# Designing a minibinder against a SWIM domain protein

How can a small helical protein hold on to a surface where hydrophobic side chains lie among acidic ones and aromatic rings? Burying nonpolar atoms is favorable, but any polar group covered along the way needs a partner to replace its water. That is the problem at this largely helical site on zinc finger SWIM domain-containing protein 7 isoform X2, from Phaseoleae.

Target sequence, possibly one domain of the protein: MSASSVVAETIWKEIESTHTVNDDHLWSLHFLFGKNFEGATRIVDLRGVSKISAHPSGRFIFQVNPKEKTSIFVLLKTFALVIHSSMMLSTECKHQLAARLAASLGSYVEVKVSDEELAALLSKI

Starting minibinder, 67 residues: MSLTKRLDIAILKKDIRRIIRGGGGLDDRSLRIMREEFRREYSDDEEFLEAVDEVFDELEEEMRRRQ

The two are predicted to dock like this:
């Protein structure tokens, strides 16, 4: 795990535990992720992150930019851990940053579906 | 306030701190002049004006502690 990944994880853990983000967090995440973080803040501001929650299982996934021709889906628990370790600089970094930011702040649109509907959605990924 | 605007404010504050702390030998008059220049640049936005004043208040206190 790189030093920058350790710093990023520390910041994310603080945001997640407090459900707030301060100016030092914003600056530091911008320093680490650059334009990808700028894009993530815009996506969250525009309500571009949806939490799709299924009943009765309680399973969920995040959908980013659902109004585009191609929806982008993020399995936050799985992808966030892997991406935080080494892959936060991938081509999907902006959308994963947006999902994590929205999840930690509660700044997402909630969408309730059935377990069957979620399974159908996941089969297309 | 939007996250994008909060980020922009955080960047501005960091930039102001870097400029003033890196200037060496600045005095009260220089800080006052620079505060007014930044206030003029952001005169149409109350949230940015507040941020400028907050950071210059911080920097003026730092200078007093060194005297």
């Amino acid at each position: 795990m790189s030093a920058s990944s350790v710093v990023a994880e520390t910041i994310w853990k603080e945001i997640e535990s407090t459900h707030t983000v301060n100016d030092d967090h914003l600056w530091s995440l911008h320093f680490l992720f650059g334009k990808n973080f700028e894009g993530a803040t815009r996506i969250v501001d525009l309500r571009g992150v949806s939490k799709i929650s299924a009943h009765p299982s309680g399973r969920f996934i995040f959908q980013v930019n659902p109004k585009e021709k191609t929806s982008i889906f993020v399995l936050l628990k799985t992808f966030a851990l892997v991406i935080h370790s080494s892959m936060m600089l991938s081509t999907e970094c902006k959308h994963q940053l947006a999902a994590r930011l929205a999840a930690s702040l509660g700044s997402y649109v909630e969408v309730k579906v059935s377990d069957e509907e979620l399974a159908a959605l996941l089969s297309k990924i | 306030m939007s996250l994008t605007k909060r980020l922009d404010i955080a960047i501005l504050k960091k930039d102001i701190r870097r400029i003033i702390r890196g200037g060496g030998g600045l005095d009260d008059r220089s800080l006052r002049i620079m505060r007014e220049e930044f206030r003029r640049e952001y005169s149409d936005d109350e949230e940015f004006l507040e941020a400028v004043d907050e950071v210059f208040d911080e920097l003026e206190e730092e200078m007093r502690r060194r005297q």

All structures and outcomes here are computed from models of the interface, not measured. Each step mutates the parent, meaning the best binder so far, and is compared with it.

## The N-terminal end of helix 1

The binder meets the target through its first helix. Its L3 lies against the target's T41, V44, L101 and L105, and its L7 against L26, H30, F37 and E38. The backbones of binder L3 and T4 hydrogen-bond to target D45.

Relative to the parent, S2->G + L3->F + R6->Q + K13->Q gives a far poorer predicted binder in step 1. The variant has no reliable placement on the target. A rigid phenyl ring may not fit where L3 sat, and R6 had been hydrogen-bonded to the backbone of target V21, but the causes cannot be separated.

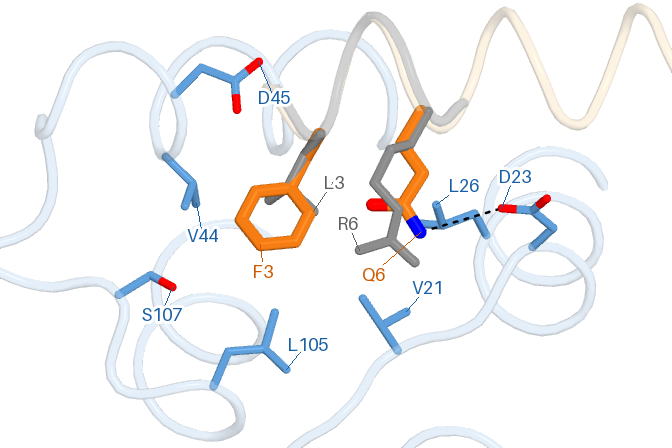
L3->F and R6->Q near target V21, L26, V44, D45 and L105, with old side chains gray, new ones orange and target residues blue. Throughout, dashed lines are the polar contacts of just the one model drawn; the text counts only contacts that most of the models share.

In step 2, incorporating L3->M + A10->R is expected to reduce affinity. The docking is again uncertain. Methionine keeps position 3 hydrophobic but lacks leucine's branched shape, and arginine may be too long for the spot where A10 rests on target D23, despite its complementary charge.

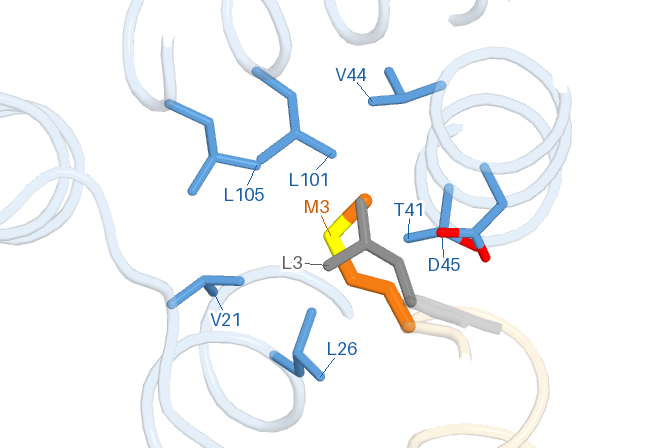
L3->M beside target T41, V44, L101 and L105.

With L3->K + K13->L in step 3, the binder is predicted to hold the target far more loosely. No dependable binding mode emerges. Lysine would bring a charge against the target's V44, L101 and L105, a plausible cost, while K13 had only grazed target D23.

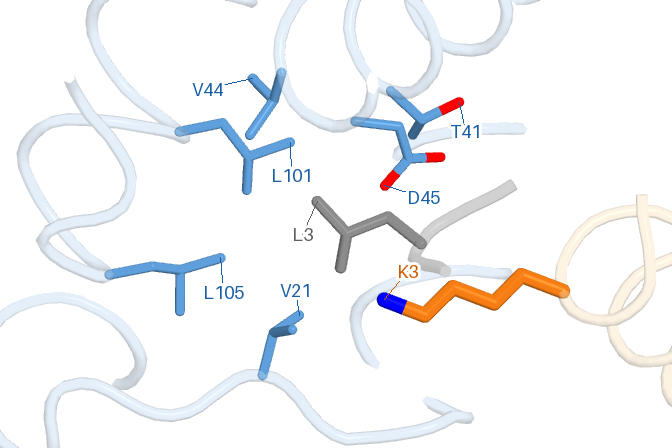
L3->K laid onto the parent's pose, near target V44, L101 and L105.

Versus the parent, step 4's L3->I + R6->N + L7->I + R18->Y is probably much the weaker binder. Its position on the target is unresolved. Isoleucine branches closer to the backbone than leucine and may fill both leucine sites less well, though the other mutations cloud that reading. The binder's R18 had no lasting target contact.

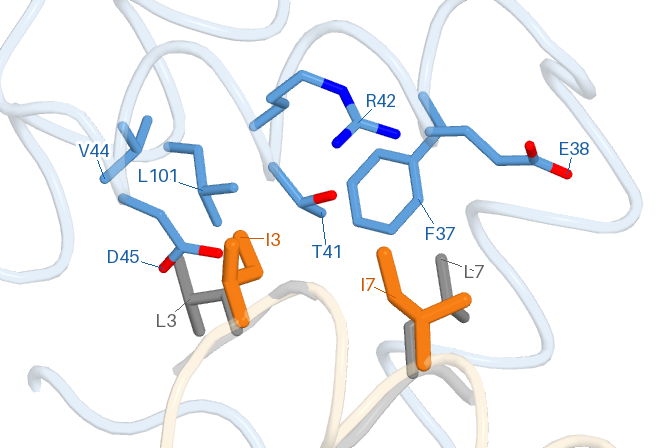
L7->I and L3->I laid onto the parent's pose, near target F37, E38, T41, V44 and L101.

## The two ends of the contact face

For S2->T + K14->H in step 5, the computed verdict on binding is greatly improved. The binder's S2 only brushed target D45, whereas T2 packs against it. At the other end, H14 keeps the contact that K14 made with target W27 and adds a hydrogen bond, as suits a ring that is both aromatic and polar. The binder's unchanged K13 also gains a salt bridge to target D23. Either mutation could be responsible, and both pass into the new parent.

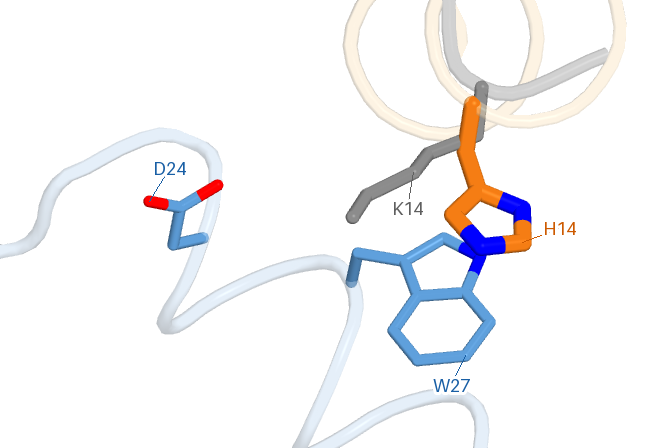
K14->H beside target W27 and D24.

## The hydrophobic face of helix 1

Step 6 introduces L7->A + D28->F, which lowers predicted affinity. Alanine reaches only target L26, giving up leucine's contacts with H30, F37 and E38. Binder position 28, in helix 2, stays off the target before and after, so the lost packing at position 7 is the likelier cause.

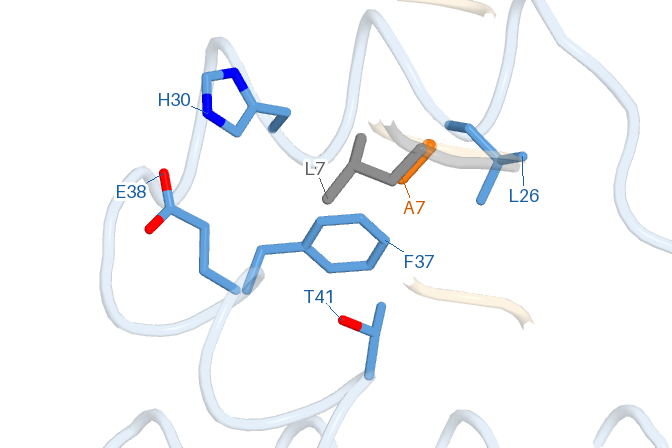
L7->A facing target L26, H30, F37 and E38.

In step 7, L3->S + R6->N + L11's predecessor I11->V + K13->L makes a far poorer modelled binder than the parent. The complex has no trustworthy geometry. Serine offers little to the target's hydrophobic patch, valine shortens the side chain on target H30, and leucine cannot form K13's salt bridge.

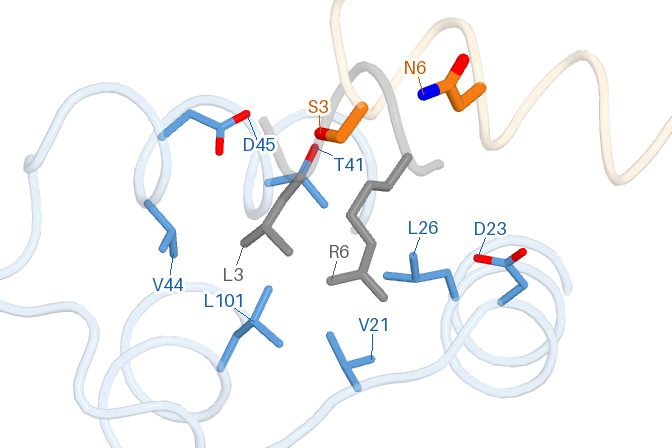
L3->S and R6->N laid onto the parent's pose, near target V21, L26, V44 and L101.

Incorporating T2->F + L3->E + L7->E + I11->N in step 8 should reduce affinity, according to the prediction. The binder docks differently, and none of the four new side chains keeps a stable target contact. Glutamates are probably unwelcome on nonpolar surfaces bordered by the target's acidic E38 and D45.

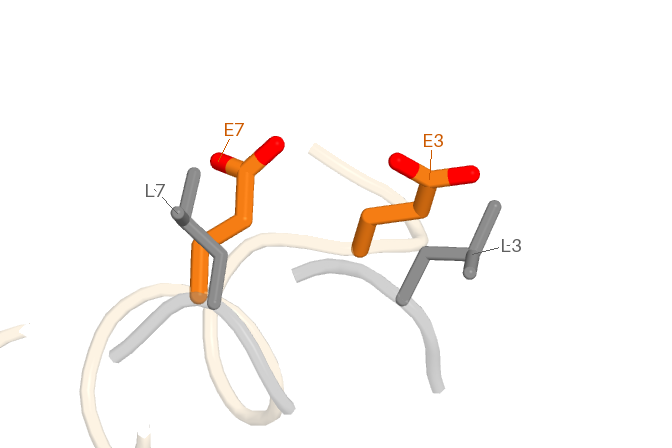
L3->E and L7->E with the parent laid onto the variant's pose, and no target residue near enough to draw.

Carrying R6->A + I11->L + I33->E + M63->A in step 9, the binder is predicted to grip the target more tightly. A6 gives up arginine's packing and hydrogen bond at target V21 and only skims L26, while binder L11 packs on target H30 as isoleucine did. Binder T4 trades its hydrogen bond to target T41 for packing on T41 and R42, and binder A10 now reaches target L26. The helix may be seating more snugly, though no single mutation can be credited. Binder positions 33 and 63 lie away from the interface. All four mutations are carried forward.

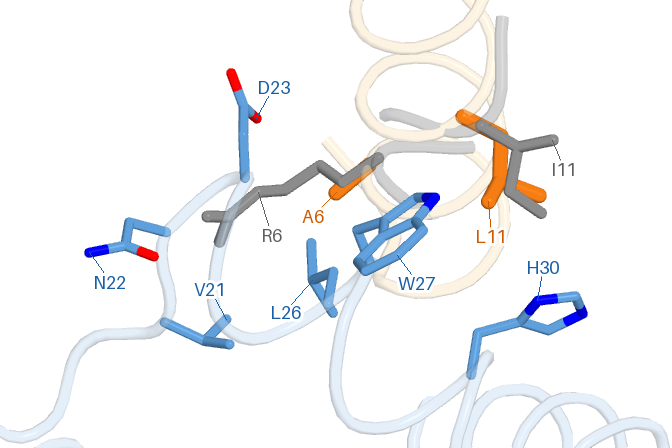
R6->A and I11->L near target V21, L26, W27 and H30.

Against this new parent, step 10's L3->S + L7->K + L11->Q + K13->R is probably a far weaker binder. It shifts to another pose, with K7 on target W27 and Q11 on target D24, W27 and S28, while S3 and R13 lose touch. These new contacts apparently cannot replace the leucine packing and the salt bridge.

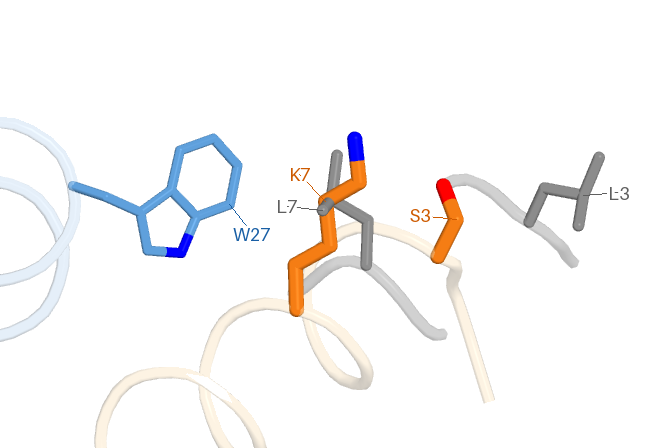
L3->S and L7->K near target W27, with the parent laid onto the variant's pose.

The predicted verdict for L3->A + L7->N in step 11 is that binding is much worsened. No convincing pose is found. Only the two leucines change, so this step shows their joint importance directly, presumably because one small and one polar side chain cannot cover the same nonpolar surface.

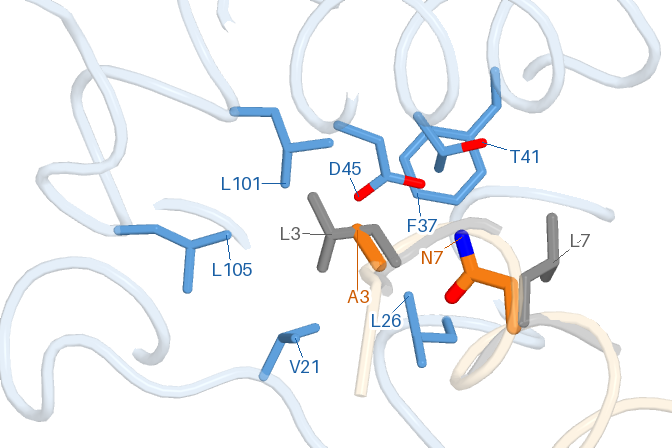
L7->N and L3->A laid onto the parent's pose, near target L26, F37, L101 and L105.

Step 12 tries T2->V + L3->E + L7->D + L11->F, which sharply lowers computed affinity. The binder cannot be placed with confidence. Acids again replace the binder's L3 and L7, and a larger hydrophobic group at position 11, which had faced target H30, does not rescue the variant.

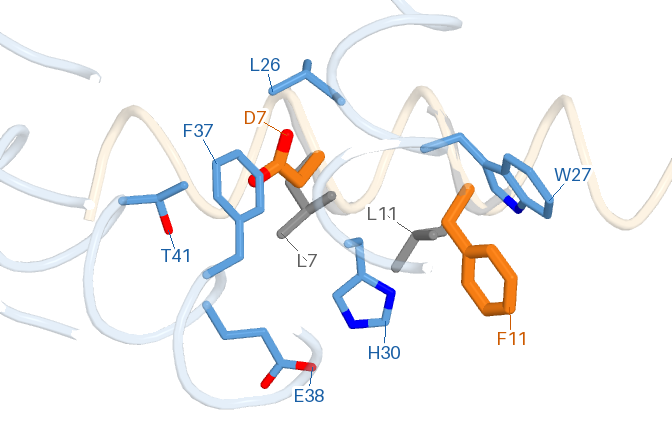
L11->F and L7->D laid onto the parent's pose, near target W27, H30, F37 and E38.

## The contacts around target D23

Relative to the parent, T2->Q + A6->S + A10->Q + L11->V yields a far poorer predicted binder in step 13. The binder's Q10 hydrogen-bonds to target D23 but loses alanine's packing on L26, and K13's salt bridge to D23 disappears. Q2 and V11 make only glancing contact, as does S6, while binder T4 returns from packing on target T41 to hydrogen-bonding with it. Even with L3 and L7 retained, new hydrogen bonds seem a poor exchange for close packing and an ion pair.

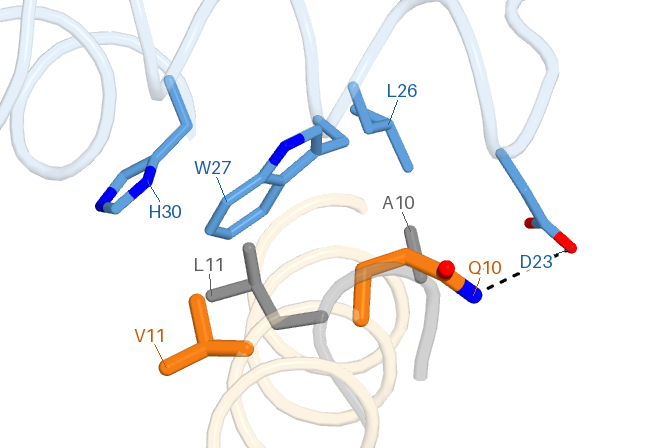
A10->Q and L11->V near target D23, L26, W27 and H30.

In step 14, incorporating L7->N + A10->E is expected to reduce affinity greatly. The binder relocates, with N7 packing on target L122 and hydrogen-bonding to the backbone of target A119, and E10 left without a partner. In the original pose, glutamate would face target D23, so repulsion may add to the loss of leucine.

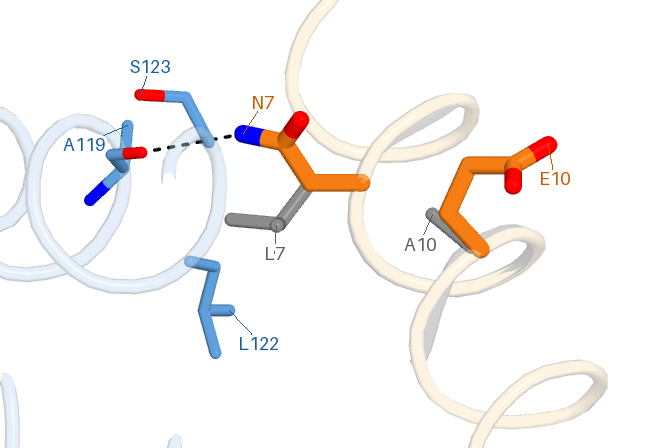
L7->N and A10->E near target A119, L122 and S123, with the parent laid onto the variant's pose.

With L3->Q + K13->R in step 15, the modelled binder holds the target far more loosely. The pose changes, and neither new residue stays in contact. Arginine preserves lysine's charge, which makes the polar amide replacing binder L3 the stronger suspect.

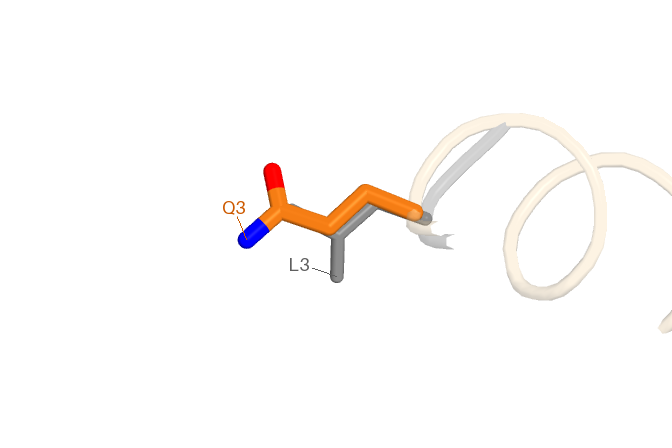
L3->Q with the parent laid onto the variant's pose, and no target residue near enough to draw.

## The surface between target V21 and E38

Versus the parent, step 16's A6->M + L7->Y is probably about as good a binder. The binder's M6 reaches target V21. Y7 loses target L26 but keeps H30, F37 and E38, and adds a hydrogen bond to H30. Meanwhile binder L3 loses target L101, binder T4 loses its packing on target T41 and R42, and binder D8 approaches the like-charged target E38. Gains and losses appear to cancel, and the parent is kept.

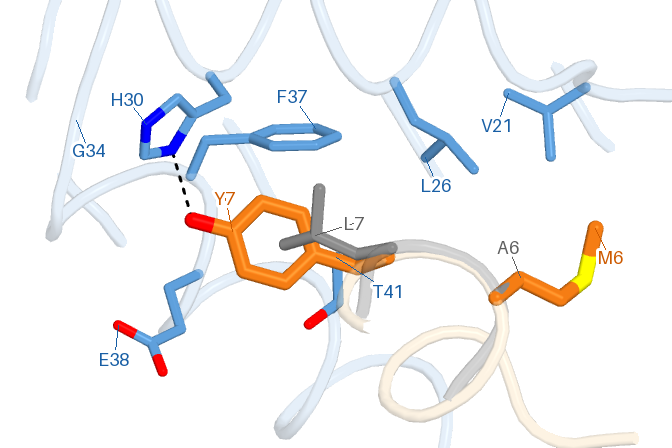
L7->Y and A6->M near target V21, L26, H30, F37 and E38.

## The whole interface

The best design is the step 9 variant, which combines S2->T + K14->H with R6->A + I11->L + I33->E + M63->A. It is predicted to bind far better than the starting design, with a confidently modelled interface.

Final sequence: MTLTKALDIALLKHDIRRIIRGGGGLDDRSLREMREEFRREYSDDEEFLEAVDEVFDELEEEARRRQ

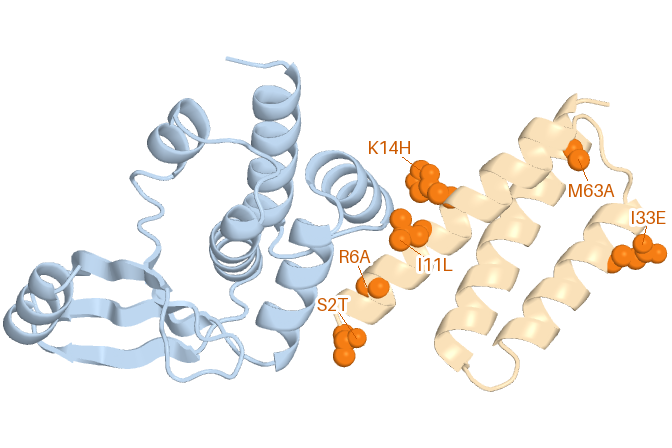
The final complex, with the target pale blue, the binder pale orange and side chains that differ from the start as orange spheres.

The predictions favor a helix anchored by leucines at binder positions 3 and 7. L3 covers the target's T41, V44, L101 and L105, and every variant replacing it fares worse, although each also carries other mutations. Position 7 appears to need a large, mostly nonpolar side chain against target H30 and F37. Leucine serves, and tyrosine is tolerated alongside M6.

Around these anchors, the models favor binder T2 and T4 at target D45, a small A10 against target D23 and L26, L11 on target H30, K13 paired with target D23, and H14 on target W27. Binder position 6 does not need arginine's hydrogen bond. They argue against small or charged residues and polar amides at positions 3 and 7, and against longer side chains at position 10, even ones that offer a hydrogen bond.